# Side-chain swaps in a nanobody against Rpo11

The surface covered by this nanobody centred on a lysine-rich helix, with loops and the edge of a sheet alongside it. It belonged to Rpo11, a subunit of DNA-directed RNA polymerase, here from an unclassified member of the Euryarchaeota.

Target sequence: MPVKVLQQDKTELRVRFIGESHTSLQVLRERLNSDKGVDYANYFPGHPDLDEPEFFIRTNKGVDPAKLLKKLLSDIQGDYTALKI

Starting nanobody: EVQLVESGGGLVEAGGSLRLSCVASGLTISDIMMAWFRQVPGQEREFVSHILDFLDYTYYADSVKGRFTISRDNAKNAMYLQMNELKPDDTAVYYCAADDDPDNDYVGEEAFNFWGQGTQVTVSS

This is the structural model for those sequences.
Amino acid sequence: MPVKVLQQDKTELRVRFIGESHTSLQVLRERLNSDKGVDYANYFPGHPDLDEPEFFIRTNKGVDPAKLLKKLLSDIQGDYTALKI
Amino acid sequence: EVQLVESGGGLVEAGGSLRLSCVASGLTISDIMMAWFRQVPGQEREFVSHILDFLDYTYYADSVKGRFTISRDNAKNAMYLQMNELKPDDTAVYYCAADDDPDNDYVGEEAFNFWGQGTQVTVSS
Repeated sequence: MPVKVLQQDKTELRVRFIGESHTSLQVLRERLNSDKGVDYANYFPGHPDLDEPEFFIRTNKGVDPAKLLKKLLSDIQGDYTALKI
Repeated sequence: EVQLVESGGGLVEAGGSLRLSCVASGLTISDIMMAWFRQVPGQEREFVSHILDFLDYTYYADSVKGRFTISRDNAKNAMYLQMNELKPDDTAVYYCAADDDPDNDYVGEEAFNFWGQGTQVTVSS
């Protein structure tokens, strides 16, 4: 899953997902916003002149946004793999 | 058994450079968060930097940003800290730490279950 970091801070991460569907991004958004370590997360499809949507994540104090994102992406991938049995 | 072994510490003059190494055994460092902490006797451990094999993600404390560079070599199962423009305030014992729990998203000192014994860095003025 290609992901490009656009901005990072202690509790904030802005990324661009390359080649991901809106359905996949909506699943990620719901999981992020259900996580107790997340203050706010959403994706932005961008201006009509922009081709690449961005995802913003702000975490609560002490929670690393990149580590949290990795955890949730791994969970999503694991669910997908389990369905392929 | 998991072991983290730091090396590369020593005495250096202010403005100098050192490179710390952390070699892991019993634990594969790819896919987990690795970190450097430092401690001055009588003070709490201070976060220095961490690295995650995800997004080429690195993060630095403000006090070392621009002077220190964290890296890893997955083939050697090793993490490094290149320390440039060293200051007397950088004098401390430097610890390598690892968090192998994929479900843990905290990054405070308590998040790391494996620690090295530390290597002394002394910067003379």

All structures and changes in binding were computed, not measured. Numbering runs sequentially along each chain and follows no antibody scheme.

At the start, the binder's CDR2 lay across the target's strands and the helix around Ala66, while CDR3 ran along the Gly62–Asp64 loop and met Lys67 and Lys71. Each candidate was compared with the best design so far, called the reference.

## Asp105Pro

Asp105Pro, in CDR3, left predicted binding about the same. The aspartate had formed a salt bridge with the target's Lys71 but also sat near the like charge of Asp35. Proline removed both interactions, while keeping contact with the target's Val63 and Leu68 and the main-chain hydrogen bond to Asp64. The lost attraction and lost repulsion may have cancelled out. The starting design remained the reference.

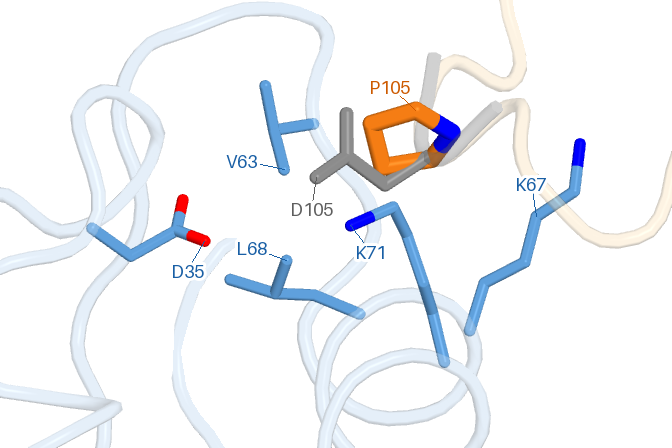
Asp105Pro, with the old side chain in gray, the new one in orange and target residues, including Asp35, Leu68 and Lys71, in blue. The close-ups each come from a single predicted structure, whose polar contacts are dashed; the text follows the consensus of the predictions, so the two can differ.

## Tyr59Phe

Tyr59Phe, in CDR2, was predicted to make no real difference and was not kept. Tyrosine had rested against the target's Lys10, and phenylalanine did likewise while also touching Asp9. The hydroxyl had no hydrogen-bond partner on the target, which probably made it dispensable.

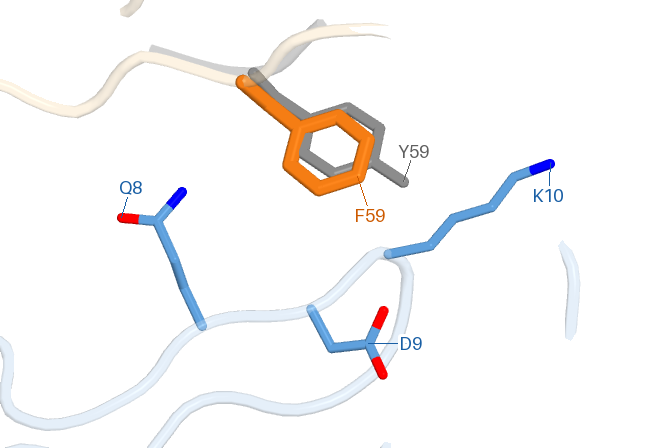
Tyr59Phe beside the target's Gln8, Asp9 and Lys10.

## Asp105Tyr

Asp105Tyr gave a predicted gain and became the reference. Where aspartate had faced the target's Asp35 with a like charge, tyrosine hydrogen-bonded to it and to the backbone of Gly37. The salt bridge went, but the new side chain lay against the target's Val63, Lys67, Leu68 and Lys71, and the main-chain bond to Asp64 survived. Tyrosine seemed well suited to this spot, offering a ring for the nonpolar parts of the helix and a hydroxyl for the adjacent loop.

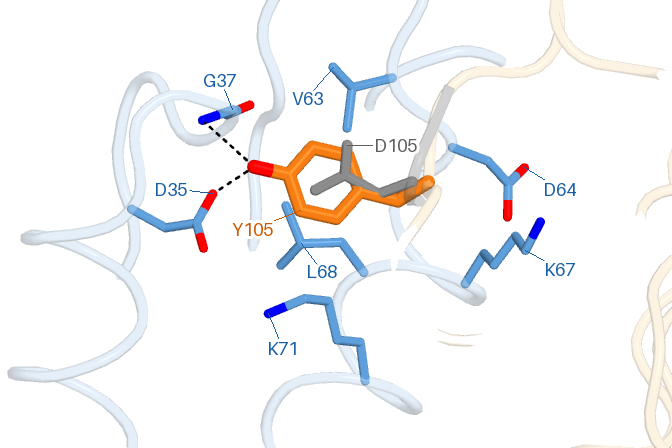
Asp105Tyr among the target's Asp35, Gly37, Val63, Lys67, Leu68 and Lys71.

## Tyr105Phe

With Tyr105Phe, the nanobody was predicted to bind worse. Phenylalanine stayed against the target's Lys67, Leu68 and Lys71, but lost the hydrogen bonds to Asp35 and Gly37 and the contact with Val63. A new salt bridge from the binder's Asp103 to Lys71 did not make up for this. Since the two side chains differ only by a hydroxyl, that group probably anchored the ring to the loop. Tyr105 stayed.

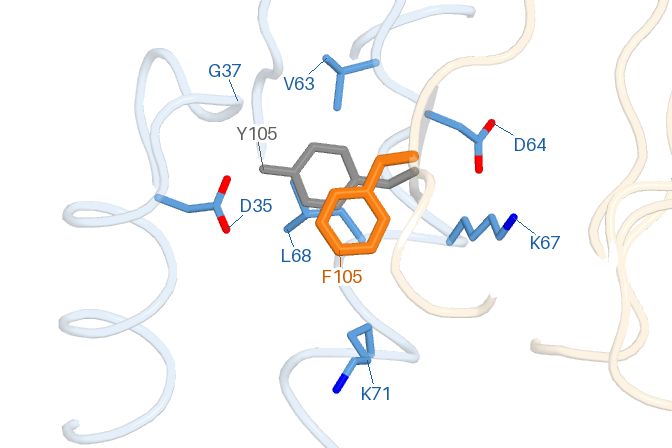
Tyr105Phe with the target's Asp35, Gly37, Leu68 and Lys71.

## Leu52Tyr

Leu52Tyr, in CDR2, was neutral for predicted binding. Both side chains touched Ala66, Lys67 and Lys70 on the target helix, so the larger ring found no new partner. Elsewhere, the binder's Leu55 reached the target's Leu13, while its Asp31 lost a backbone hydrogen bond to Lys70. Leucine was retained.

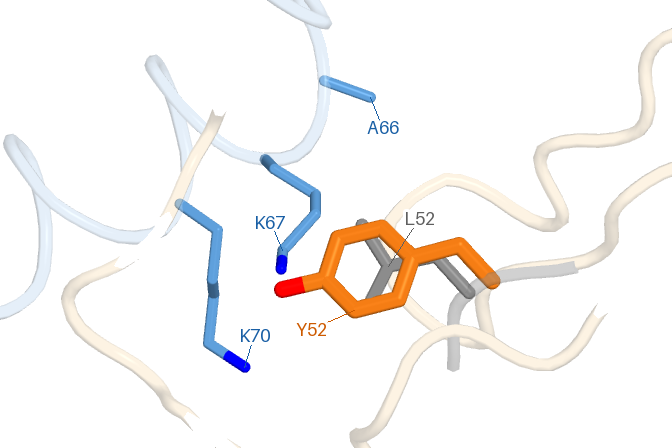
Leu52Tyr against the target's Ala66, Lys67 and Lys70.

## Tyr57Thr

The candidate with Tyr57Thr, in CDR2, was predicted to bind better and took over as the reference. Tyrosine had touched the target's Gln8, Asp64 and Ala66 and hydrogen-bonded to Asp64. Threonine kept only Gln8 and Ala66, while the binder's Met33 now reached Asp64. Giving up a hydrogen bond does not explain a gain, but the bulky ring may have kept neighbouring residues from settling against the target.

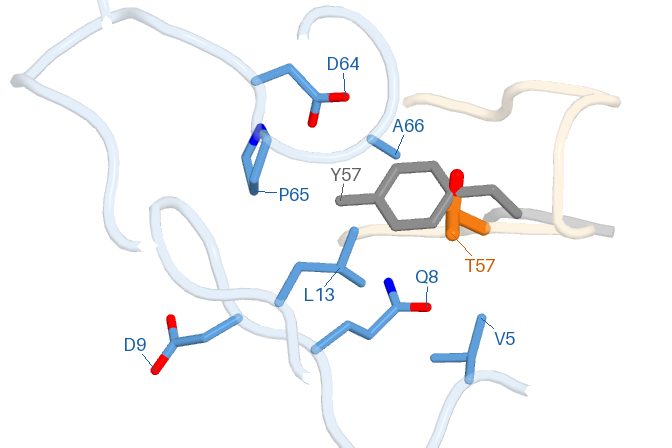
Tyr57Thr near the target's Gln8, Asp64, Pro65 and Ala66.

## Asn104Tyr

Asn104Tyr, in CDR3, produced a large predicted loss and was dropped. Both residues met the target through a backbone hydrogen bond to Lys67, so the contacts did not account for the result. Asparagine can support tight turns that other residues adopt less readily, and it may have been helping to shape CDR3.

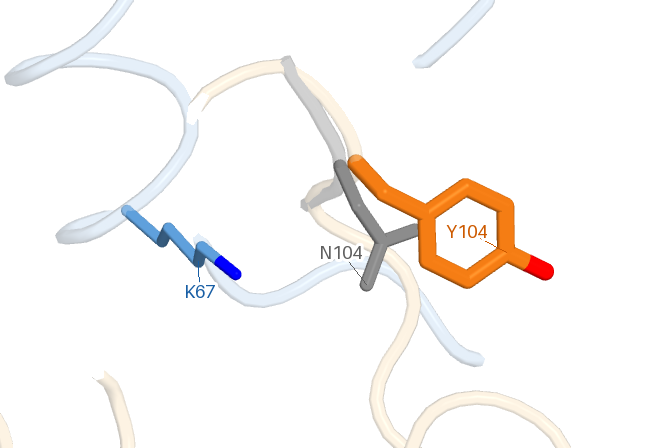
Asn104Tyr beside the target's Lys67.

## Thr58Ile

A predicted gain followed Thr58Ile, in CDR2, and the swap was carried forward. The threonine's backbone had hydrogen-bonded to the target's Gln8, whereas isoleucine made no lasting contact. Instead, the binder's Thr57 took up a hydrogen bond to Gln8 and its Leu55 reached Leu13, while Leu52 and Phe54 gave up some contact with the target helix. The benefit was probably indirect, through a shift in how CDR2 sat on the strands.

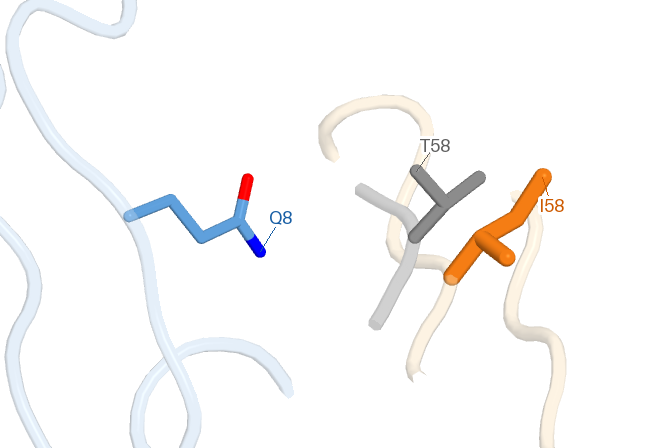
Thr58Ile next to the target's Gln8.

## Met33Val

Met33Val, in CDR1, was predicted to bind worse, so methionine stayed. Its long, flexible side chain had spanned the target's Asp64 and Lys67, while valine touched only Lys67. The shorter, branched residue probably left a gap where the target's loop ran into the helix.

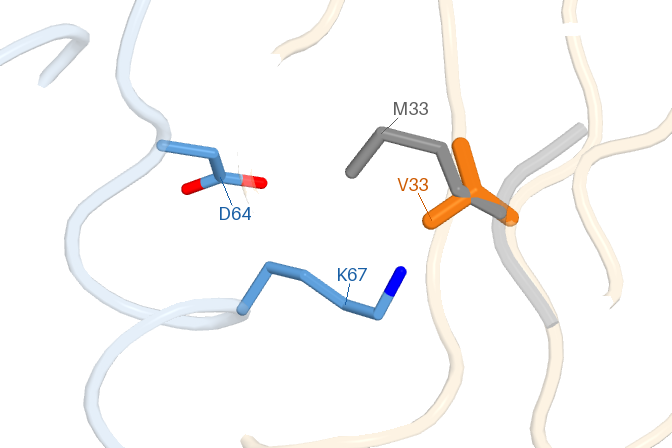
Met33Val facing the target's Asp64 and Lys67.

## Met33Gln + Tyr105Gln

Met33Gln + Tyr105Gln led to a large predicted loss and was discarded. The candidate could not be placed reliably on the target, so its new contacts were unknown. The swaps put polar amides in place of both the methionine against the target's Asp64 and Lys67 and the ring between its helix and Asp35 loop. Lost nonpolar contact was a plausible cause, but neither swap could be blamed individually.

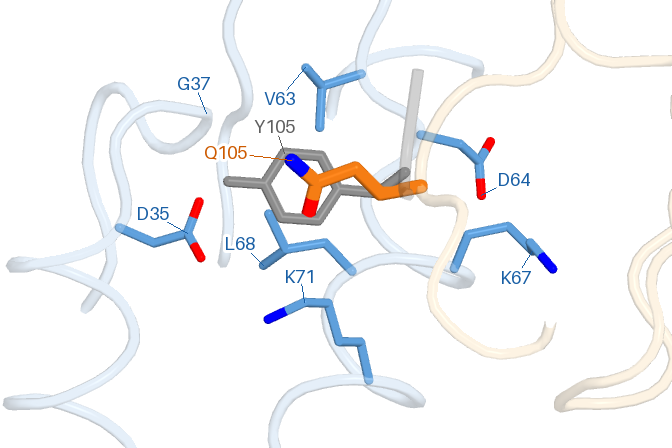
Tyr105Gln with the target's Asp35, Gly37, Lys67, Leu68 and Lys71.

## Tyr59His + Asp103Arg

Tyr59His + Asp103Arg brought a predicted gain and became the new reference. Histidine kept the tyrosine's contact with the target's Lys10 and added a hydrogen bond to the backbone of Asp9. The binder's framework residue Tyr60 gained a backbone hydrogen bond to Lys10, although His50 lost its bond to Asp64.

In CDR3, Asp103 had sat near the like charge of the target's Asp75. Arginine turned that into a salt bridge, at the price of putting a positive charge near Lys71. Both swaps made chemical sense, and the gain could not be divided between them.

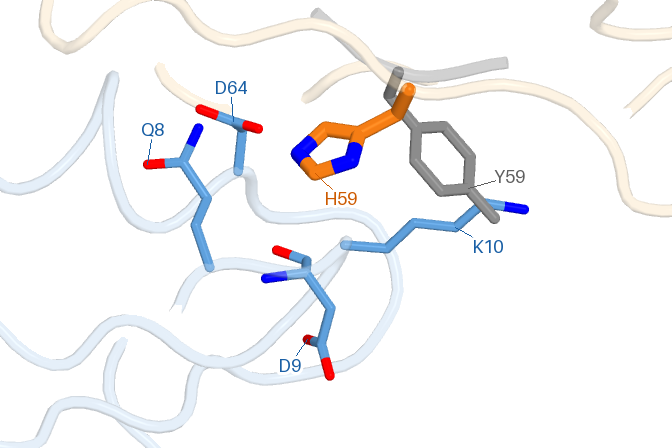
Tyr59His beside the target's Gln8, Asp9, Lys10 and Asp64.

## Glu110Asp

Predicted binding was essentially unchanged by Glu110Asp, in CDR3. Neither side chain had a steady partner on the target, and the swap preserved the charge, so there was probably little to alter. The reference kept its glutamate.

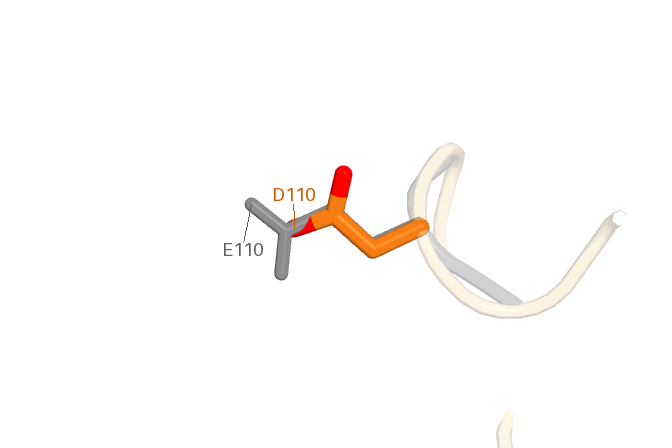
Glu110Asp, with no target residue close enough to be drawn.

## His59Tyr + Tyr105Thr

The candidate carrying His59Tyr + Tyr105Thr was predicted to bind worse and was set aside. Tyr59 touched the target's Asp9 and Lys10 but lacked the histidine's hydrogen bond. Thr105 kept the main-chain bond to the target's Asp64 and contact with Leu68 and Lys71, but no longer reached Asp35, Gly37, Val63 or Lys67. That fitted the earlier loss with phenylalanine at 105, although either swap could have contributed here.

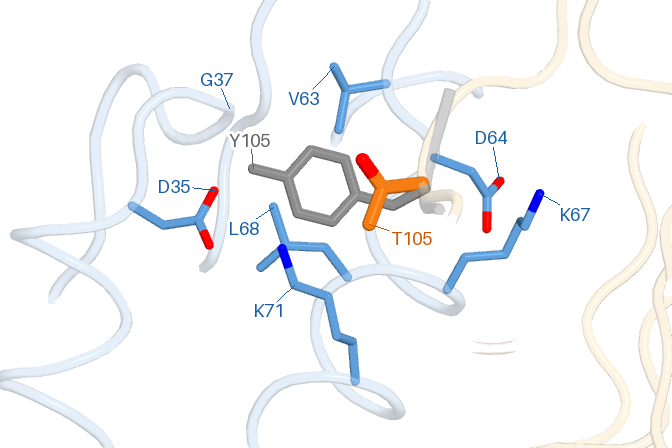
Tyr105Thr among the target's Asp35, Gly37, Leu68 and Lys71.

## Thr57Tyr

Thr57Tyr caused a large predicted loss, leaving threonine in place. The ring regained its hydrogen bond to the target's Asp64, but the threonine's bond to Gln8 disappeared. The binder's Met33 also lost contact with Asp64, and the backbones of Tyr60 and Asp101 lost hydrogen bonds to the target's Lys10 and Lys67. Threonine had now come out ahead in both directions, which suggested that a ring here made its own contacts at the expense of others.

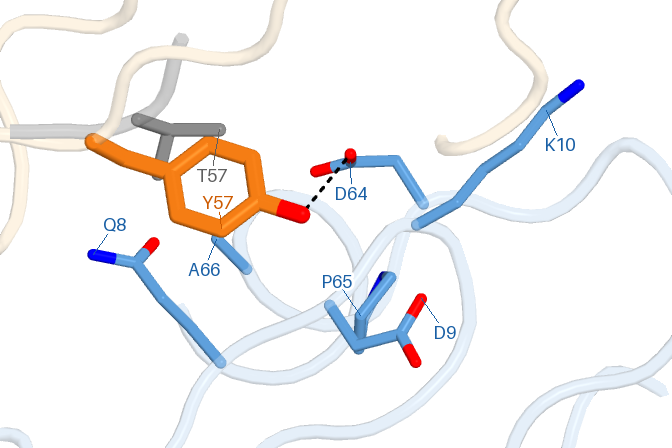
Thr57Tyr near the target's Gln8, Lys10, Asp64 and Ala66.

## Asp31Phe + Phe54Met

Asp31Phe + Phe54Met was predicted to bind far worse and was not kept. Its position on the target was too uncertain for contacts to be read. In the reference, the backbone of Asp31 in CDR1 had hydrogen-bonded to the target's Lys70, and Phe54 in CDR2 had covered Ala66, Leu69 and Lys70. Replacing an acid near a lysine, or trading a flat ring for a flexible chain, could each have been responsible.

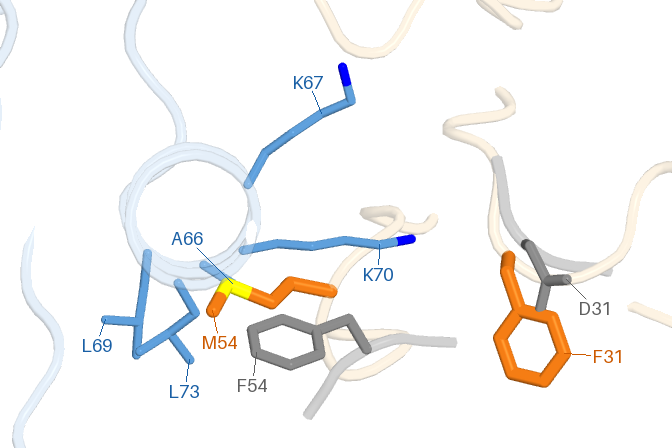
Asp31Phe + Phe54Met laid onto the earlier design's pose, with the target's Ala66, Lys67, Leu69, Lys70 and Leu73.

## Asp99Pro

Asp99Pro, in CDR3, was a large predicted loss, and aspartate was retained. It had formed a salt bridge with the target's Lys67, which proline only grazed. The binder's Asp101 also lost its backbone hydrogen bond to that lysine, and His59 lost its bond to Asp9. Removing the charge partner probably mattered, though proline may also have distorted the loop.

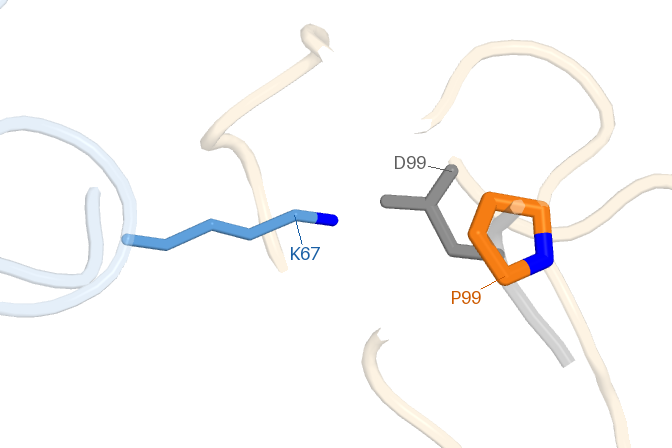
Asp99Pro facing the target's Lys67.

## Asn104Glu

Asn104Glu gave a predicted loss and was not adopted. The backbone hydrogen bond to the target's Lys67 persisted, and glutamate formed no salt bridge despite the nearby lysines. As with tyrosine, the contacts offered no explanation. Losses with such different replacements pointed to a possible role for asparagine in the loop's conformation.

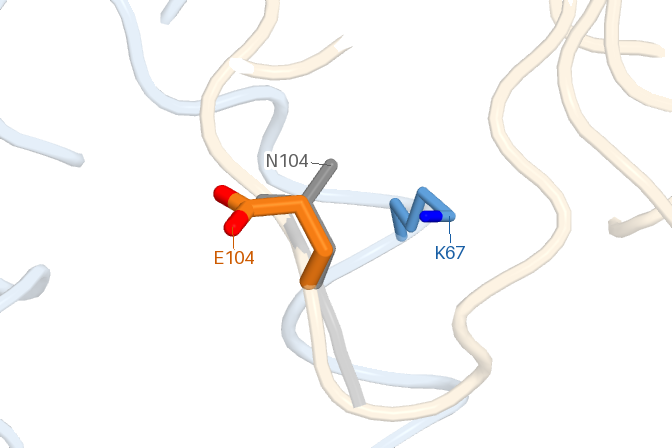
Asn104Glu beside the target's Lys67.

## The design as a whole

The overall best design carried Tyr57Thr + Thr58Ile + Tyr59His + Asp103Arg + Asp105Tyr. It was predicted to bind far better than the starting nanobody, with a confidently modelled interface.

Final nanobody: EVQLVESGGGLVEAGGSLRLSCVASGLTISDIMMAWFRQVPGQEREFVSHILDFLDTIHYADSVKGRFTISRDNAKNAMYLQMNELKPDDTAVYYCAADDDPRNYYVGEEAFNFWGQGTQVTVSS

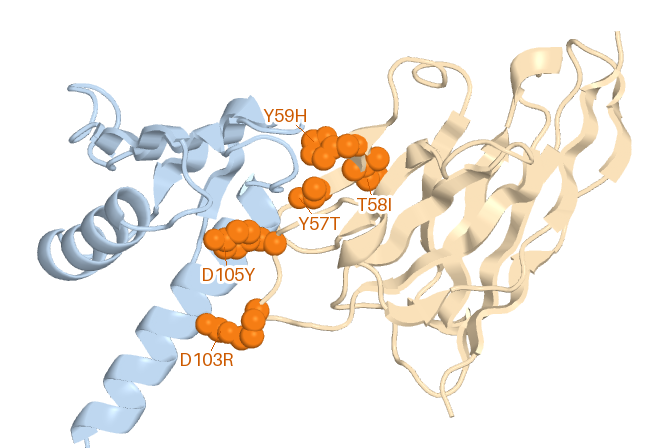
The whole final complex, with the target in pale blue, the binder in pale orange and the side chains that differ from the start as orange spheres.

## What this target wants from a binder

The predictions favor a binder that surrounds the target's Lys67, with an acid at binder position 99 for the salt bridge, a long nonpolar side chain such as methionine at 33, and CDR3 backbone hydrogen bonds supported by asparagine at 104. At 105 they favor tyrosine, whose ring lies against the helix while its hydroxyl reaches the target's Asp35 and Gly37.

Toward the target's strands, they favor a small polar threonine at 57 facing Gln8, with isoleucine at 58 apparently helping indirectly. Histidine at 59, by the target's Asp9, and arginine at 103, by its Asp75, are supported only as a pair. Asp31 and Phe54, near the target's Lys70, are likewise best kept on the evidence of a joint swap.

The modelled results argue against tyrosine at 57, valine at 33, proline at 99, tyrosine or glutamate at 104, and removing the hydroxyl from Tyr105. More bulk at 52 or a shorter acid at 110 offers no predicted benefit.